# Mutating a minibinder against a Trueperella MarR regulator

The target is a MarR family winged helix-turn-helix transcriptional regulator from Trueperella, possibly a single domain of it. Its binding site spans helices, strands and loops, mixing hydrophobic side chains with arginines and glutamines.

Target sequence: MQKISPHQETKYVVVDALRRFSEIAEQAIDMGAAGKHIHRTDMRTLSILQRNFANGKDVTTSSIARALGISAPSATSLVDRLESRGHAQRMRSTIDRRIVNVLPTATALQEARDIFLPISQAILESLDGFSEQELTVASEVLSSAAKALEKHIDAQRE

The binder has 64 residues and meets the target through helix 1, helix 3 and a C-terminal tail.

Starting sequence: SEEEGIQRKWQKEILALLAKLAEEVGAEEAKRLAEELRRTREFGAFVKVAQKLTATILKHQPLF

In silico complex, binder last:
Amino acid sequence: MQKISPHQETKYVVVDALRRFSEIAEQAIDMGAAGKHIHRTDMRTLSILQRNFANGKDVTTSSIARALGISAPSATSLVDRLESRGHAQRMRSTIDRRIVNVLPTATALQEARDIFLPISQAILESLDGFSEQELTVASEVLSSAAKALEKHIDAQRE
Amino acid sequence: SEEEGIQRKWQKEILALLAKLAEEVGAEEAKRLAEELRRTREFGAFVKVAQKLTATILKHQPLF
């Protein structure tokens, strides 16, 4: 019987650590979101909305539908829910008033921050004991794994 | 107008956000942007400041 090499064993240790982190991070986010009565789809939509807004890109209900892979009526219902909770606001385009843009609110920024900042700070504090070189190597390893998953996802969507 | 309503709501809500940012990473820059946002009268300029503030806040929320 051939043994798994030390290098192969170490790769499995890294992959197991990634699996555990993913599970625990998801749980932490779910607990924070549940405390604010925010659904997972709403949180993903807010991320899309705020990141596009930060980059000067317009968002419409149609662009939300495409980004999430949901129907137009479902995207409309989602934006209605965000607006009723004060997380988003519709505004007609000044260029073409048939177009209705969706803008985030400062309230949405605050609530996303309330969930994600404490989680991010806890992780950052846990890293205080590592050198810059160690963190750089870790960053490269994690980026390689993330790119491999992105490539896998892209291949599945074809 | 819709623009005036959106701008007033952002300006009101930013005061609460500032109170929570006071001693955190990026607080000086975020405070500066929020003060600029409150002083901005023209909607197009307001939107640009709000976009910069959003980008600054998102920088400190890498899991979002």

All structures and binding outcomes here are computed; none is measured. Each mutant is built from and compared with the best design so far, the incumbent, and its mutations are kept only if it takes that place.

## Mutant 1

K20L+I57Q+L63I+F64Y is predicted to bind more weakly. Leucine at binder position 20 cannot keep the salt bridge to target D114. In the tail, tyrosine adds hydrogen bonds but loses phenylalanine's packing against target M43 and L46. Either loss could contribute.

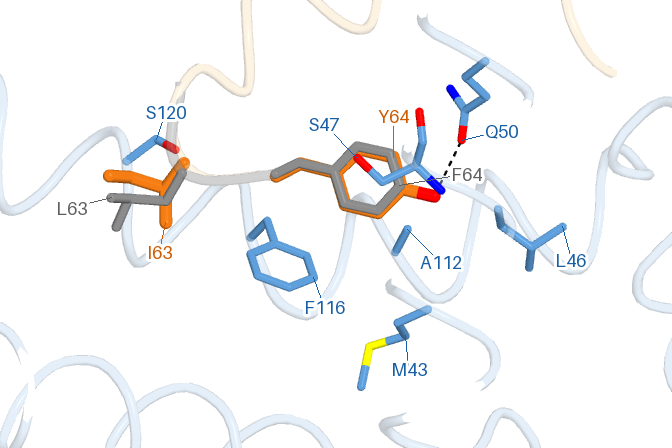
F64Y and L63I near target M43, L46, S47 and F116, with old side chains gray, new ones orange and target residues blue. Only one of the repeated predictions is pictured each time, with dashes for its possible hydrogen bonds; a bond that most other predictions lack is treated as absent in the text.

## Mutant 2

W10V+L17S+F43Y+A50I is predicted to bind far worse. In binder helix 1, W10 lies against target F53, P104, T105, A106 and L109 and hydrogen-bonds to the P104 backbone. Valine, small and without a side-chain donor, reaches only target Q89 in a shifted pose, plausibly outweighing the new hydrogen bonds from binder Y43.

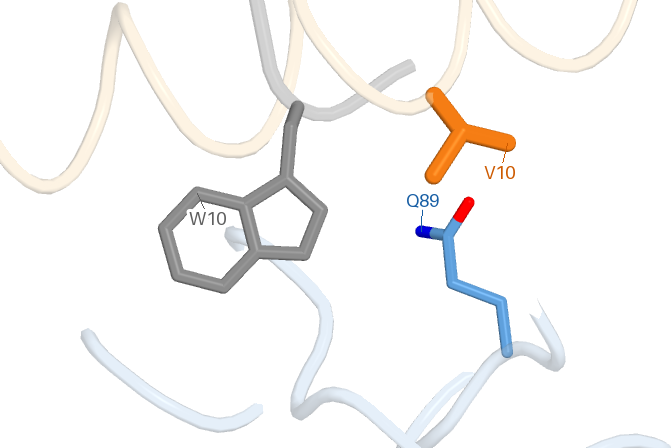
W10V beside target Q89, with the old binder superimposed on the new pose.

## Mutant 3

W10I+Q61V+L63S+F64D is predicted to destabilize the complex greatly. The mutant cannot be placed reliably, so its contacts are unknown. It removes the tryptophan and two hydrophobic tail side chains that covered target F116, probably weakening both regions.

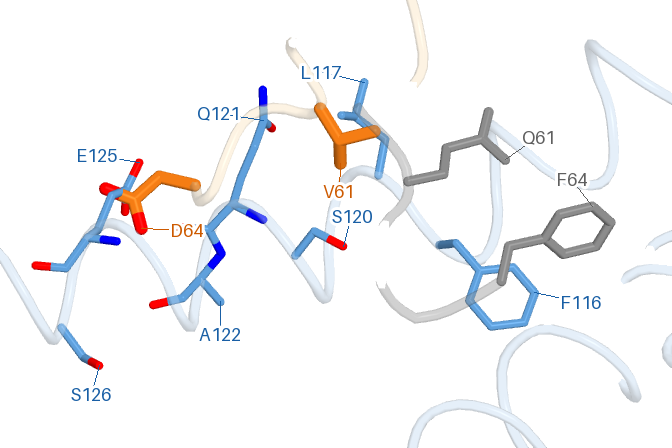
F64D and Q61V, superimposed on the earlier pose, near target F116, L117 and S120.

## Mutant 4

L21E+A55G+L58N+Q61F is predicted to be harmful. Binder E21 gains a salt bridge to target R113, but position 58 loses its packing against target Q50 and R51. As the pose shifts, binder residue 61 leaves target R113 and F116 for L117, Q121 and L124. No single cause stands out.

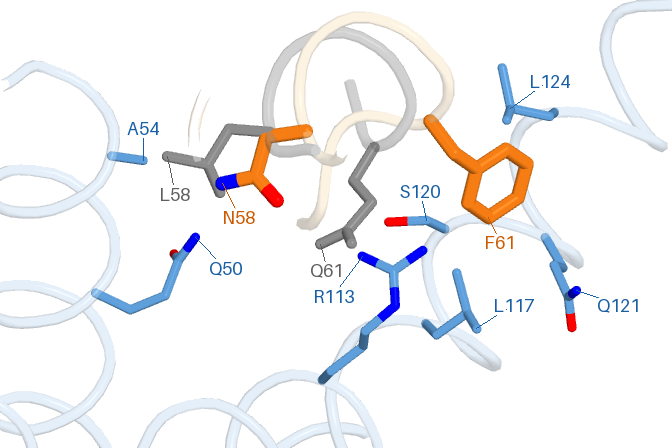
Q61F and L58N near target Q50, L117 and L124, with the old binder superimposed on the new pose.

## Mutant 5

A50V is predicted to bind more tightly and becomes the incumbent. Both side chains rest on target F53 from helix 3, and valine may fill the space better in this setting. Elsewhere, binder E3 gains a salt bridge to target R97, so the benefit need not be local.

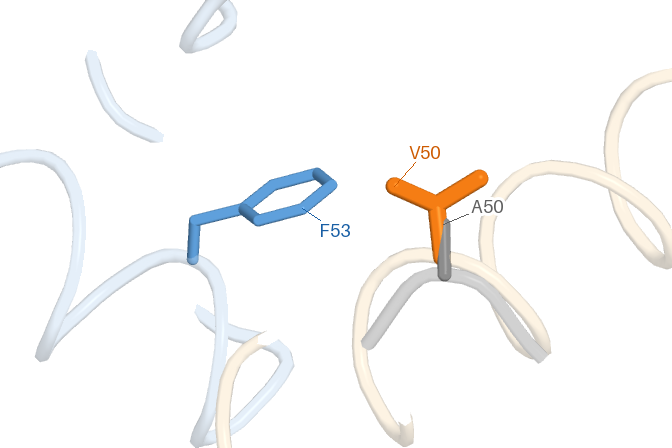
A50V beside target F53.

## Mutant 6

E3D+E24K+F43V+A55V is predicted to bind much more weakly. Shortening binder E3 loses the salt bridge to target R97, while reversing the charge of binder E24 loses the one to target R113. The pose also shifts, separating binder W10 from target F53.

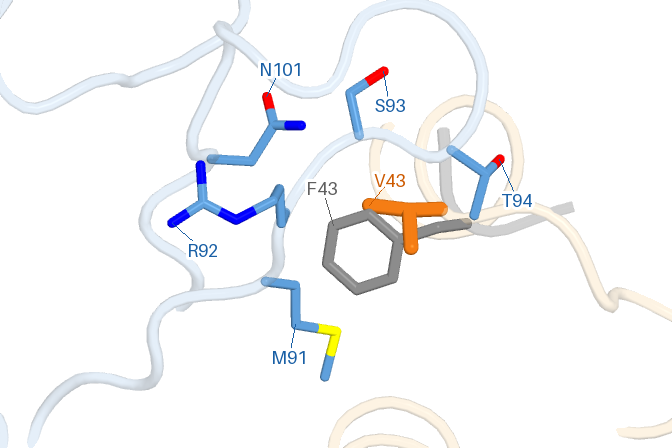
F43V near target M91, R92 and S93, with the old binder superimposed on the new pose.

## Mutant 7

Q51M alone is predicted to be very harmful. Methionine in helix 3 still touches target F53 but cannot donate glutamine's hydrogen bond to its backbone. Binder W10 also loses that target ring, so the cost may reflect a wider rearrangement.

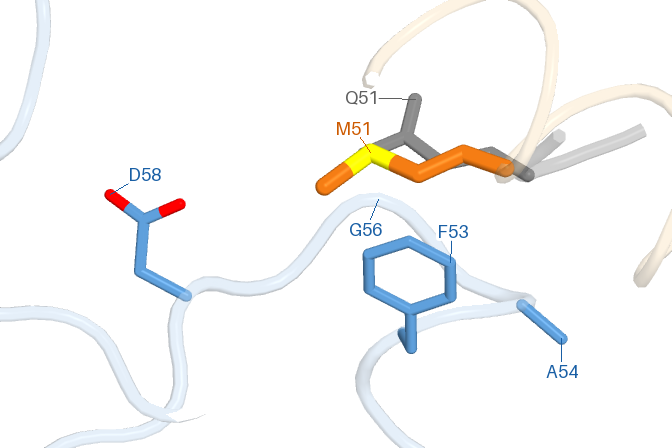
Q51M near target F53, A54 and G56.

## Mutant 8

With L21Q, predicted binding is worse. Either side chain lies against target R113 from helix 1, so local contacts do not explain the result. Farther away, binder E3 loses its salt bridge to target R97.

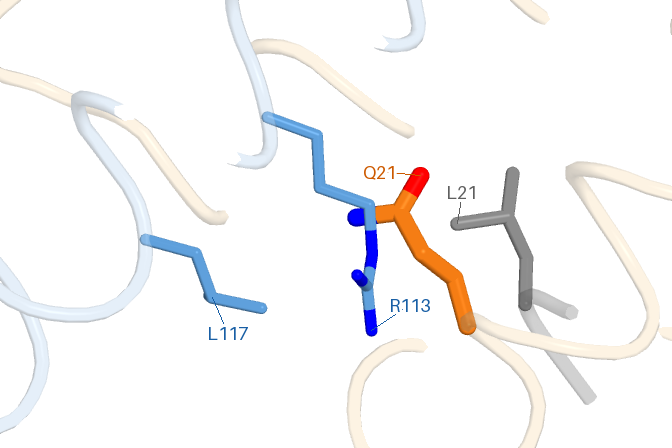
L21Q beside target R113 and L117.

## Mutant 9

E3F+I6S+H60A+F64Y is predicted to destabilize the complex. The helix 1 mutations give up packing against target M91 and the salt bridge to R97. Binder F64 nestled among target L46, S47, Q50, A112 and F116, whereas tyrosine retains only F116. Both ends of the binder appear to suffer.

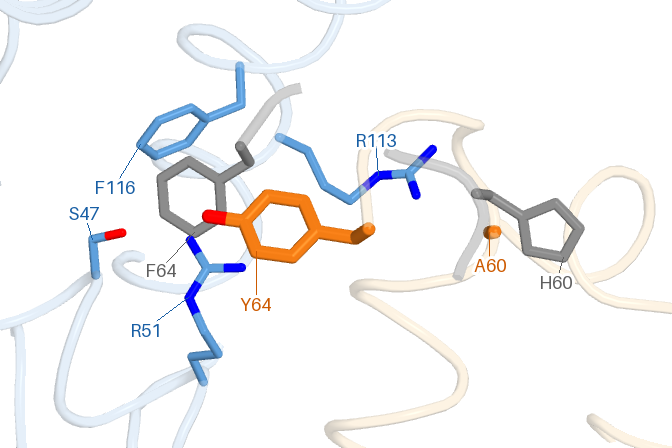
F64Y and H60A near target R113 and F116, with the old binder superimposed on the new pose.

## Mutant 10

K20M+E24A+F43L+L63N is predicted to bind worse. Alanine at binder position 24 cannot pair with target R113. In the tail, asparagine hydrogen-bonds to target Q50 but loses leucine's hydrophobic contacts with target F21 and I119, possibly a poor exchange.

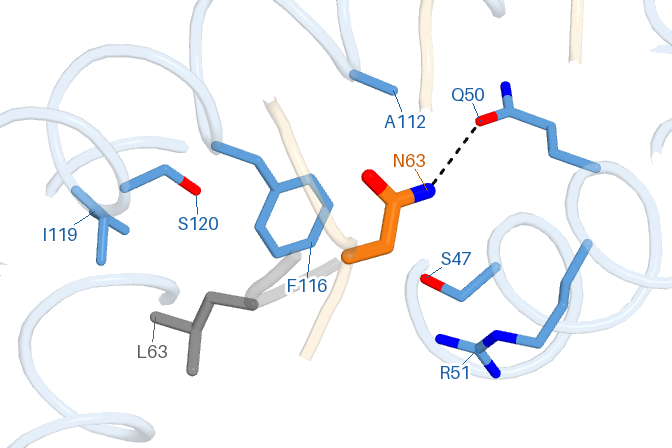
L63N near target Q50, F116 and I119.

## Mutant 11

E13M+E24Y+F43W+F64E is predicted to bind far more weakly. The binder docks differently: its residue 24 moves from target R113 to M91, and its residue 43 does the reverse. The terminal glutamate finds no lasting contact, as might be expected when a charge replaces a well-packed ring.

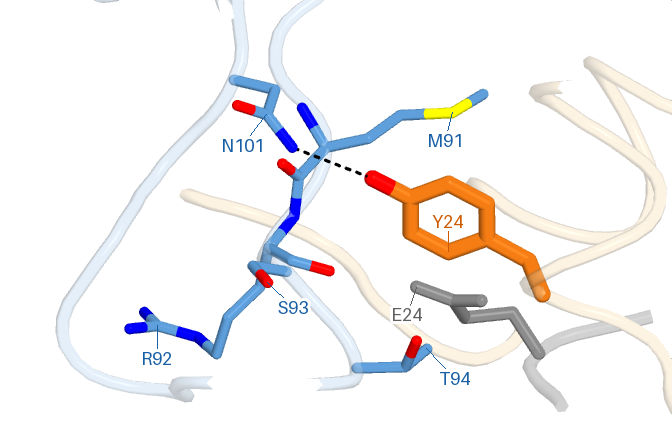
E24Y near target M91, R92 and N101, with the old binder superimposed on the new pose.

## Mutant 12

E3F+K20Y+L21D+H60W is predicted to be strongly harmful. Binder F3 keeps contact with target M91 but cannot form a salt bridge to R97. Binder Y20 takes over from residue 21 against target R113, while binder W60 only grazes the surface. Binder W10 again parts from target F53, which may contribute.

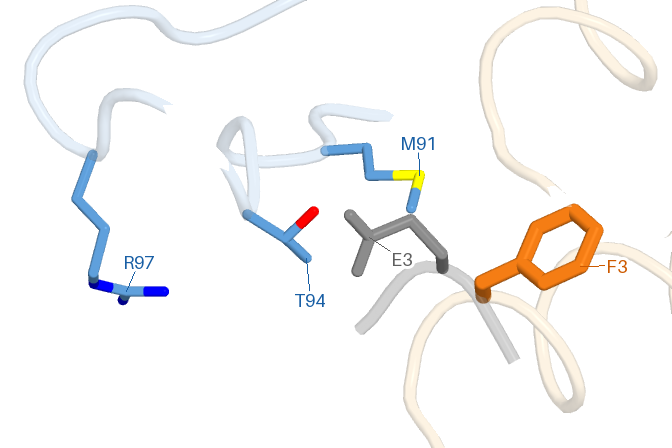
E3F near target M91, T94 and R97.

## Mutant 13

A55G is predicted to be harmless, with essentially no change, and the incumbent stays. Both residues merely brush target A54, suggesting that this helix 3 methyl group adds little.

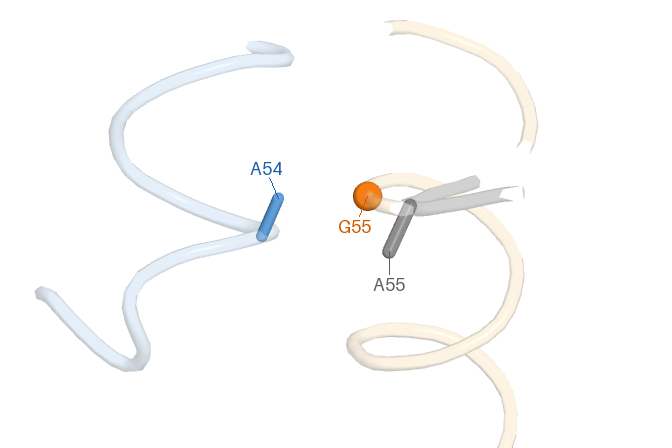
A55G beside target A54.

## Mutant 14

E13D+A19S+L21Q+L58N is predicted to stabilize the complex and becomes the incumbent. The mutated residues do not explain why. Binder D13 loosens from target A106, binder N58 leaves target Q50 and R51, binder Q21 stays against target R113, and binder S19 makes no lasting contact.

The gain may come from a shifted pose, which brings binder I6 against target Q89, and binder Q7 and W10 against target M91. Context evidently matters, since L21Q alone is predicted to be harmful.

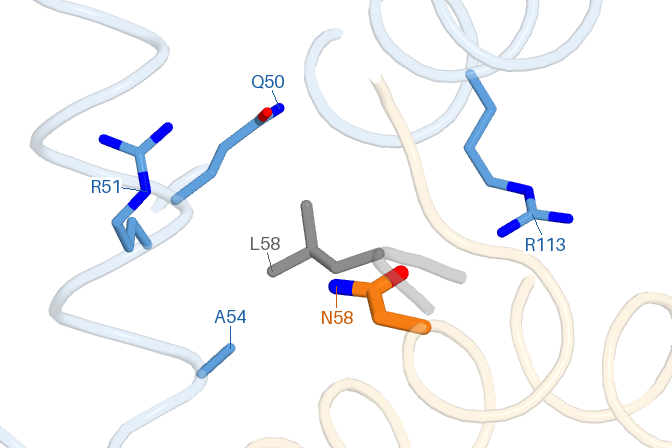
L58N near target Q50, R51 and A54.

## Mutant 15

Q7M+W10F+I57T+L63I is predicted to bind much worse. Phenylalanine at binder position 10 keeps target M91 and L103 but loses F53, and it lacks the indole NH that bonded to the target P104 backbone. The pose shifts, and binder residue 63 leaves target R113 and L117 for F21. An aromatic ring alone may not substitute for tryptophan.

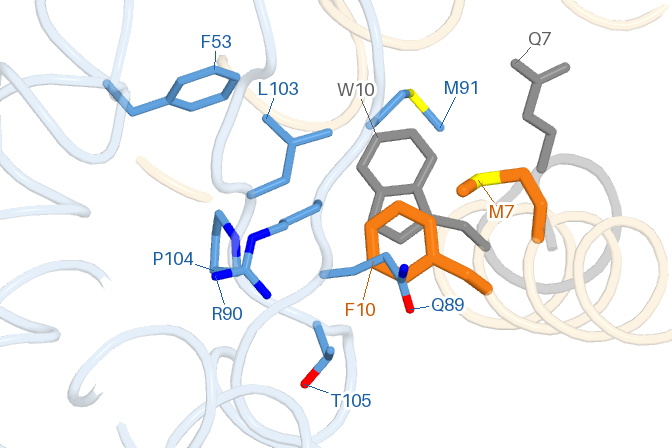
W10F and Q7M near target F53, M91, L103 and P104.

## Mutant 16

For E3D+Q61K+L63A+F64Y, the prediction is weaker binding. The shorter acid again loses target R97. Binder F64 by now occupies a hydrophobic patch formed by target F21, A25, I29, F116, I119 and I123. Tyrosine loses F21, A25 and I123 from that patch, perhaps because its hydroxyl is costly to bury.

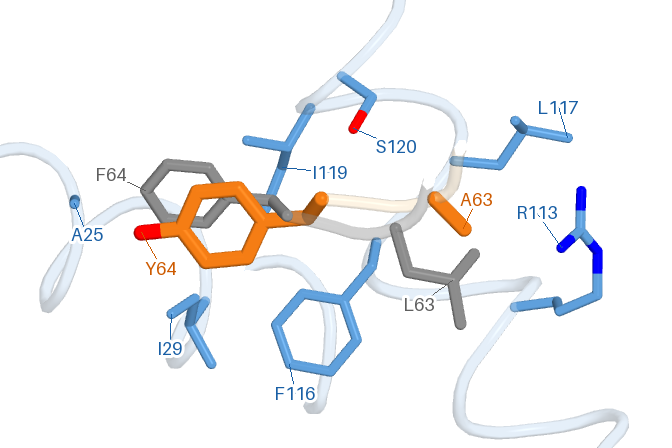
F64Y and L63A near target A25, I29, F116 and I119.

## Mutant 17

W10A+L17Q+V47W+L63G is predicted to destabilize the complex severely. Alanine forfeits the tryptophan's packing and hydrogen bond, glutamine loses target A106 and L109, and glycine gives up packing against target R113 and L117. The bulkier binder W47 reaches no new partners to compensate.

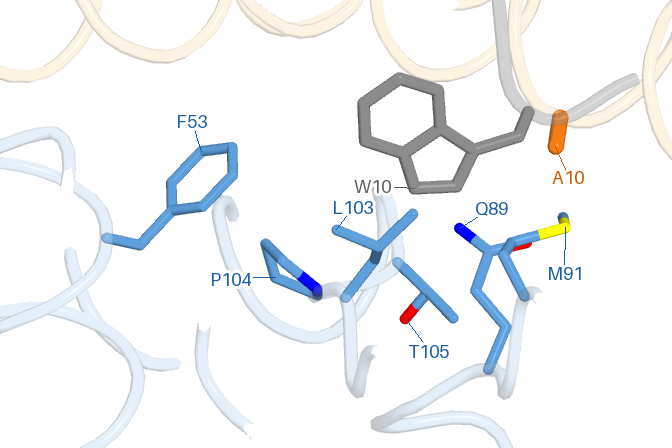
W10A near target F53, Q89, L103 and P104.

## Mutant 18

D13W+I14M+A34V+V50A is predicted to be helpful and becomes the incumbent. In helix 1, flexible methionine reaches target T105, A106 and L109, where isoleucine met only A106. This is a plausible cause, though it is not tested alone. Binder W13 scarcely meets the target, V34 in helix 2 has no stable contact, and the restored binder A50 still touches target F53. The gain comes despite binder Q51 losing its hydrogen bond.

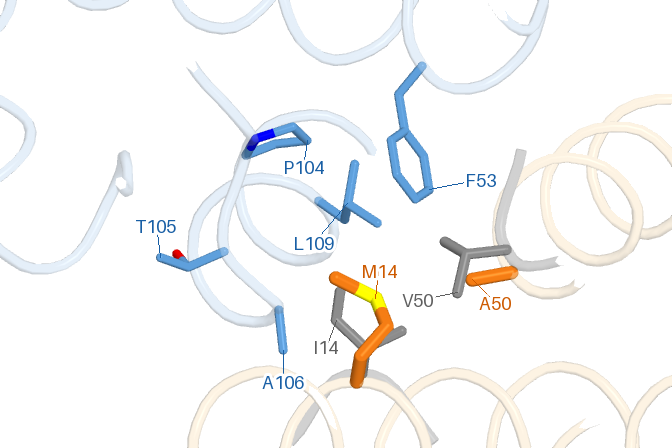
I14M and V50A near target F53, T105, A106 and L109.

## The resulting design

Mutant 18 is the best overall and is predicted to bind far better than the starting design, with a confidently modelled interface. Its net mutations are E13W+I14M+A19S+L21Q+A34V+L58N.

Final sequence: SEEEGIQRKWQKWMLALLSKQAEEVGAEEAKRLVEELRRTREFGAFVKVAQKLTATINKHQPLF

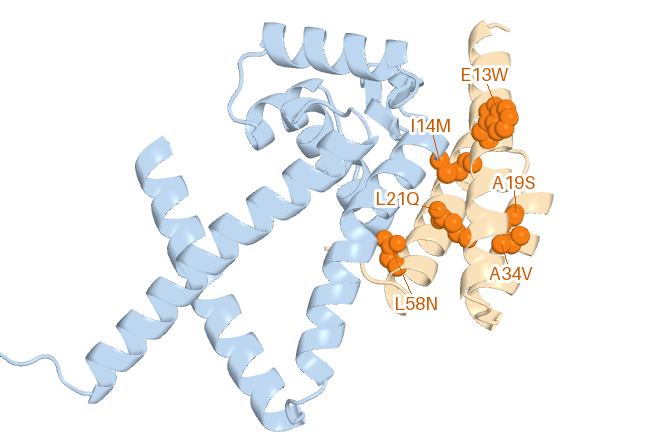
The final complex, with the target pale blue, the binder pale orange and side chains that differ from the start as orange spheres.

## What this target wants from a binder

The predictions favor two aromatic anchors. Binder W10 packs against target F53, Q89 and L103 and hydrogen-bonds to the P104 backbone. Binder F64 fills the hydrophobic patch around target F21, I29 and F116. Every mutant replacing either anchor is predicted to bind worse, although neither is changed alone.

Around these anchors, the favored design has hydrophobic side chains at binder positions 14 and 17 against target A106 and L109, alanine or valine at 50 and glutamine at 51 against target F53, and leucine at 63 against target R113 and L117. Glutamate at binder position 3 reaches target R97 where aspartate falls short.

The predictions argue against shrinking binder W10, putting tyrosine or an acid at position 64, or putting methionine at 51. Of these warnings, only the last rests on a single mutation; the others are inferred from combinations.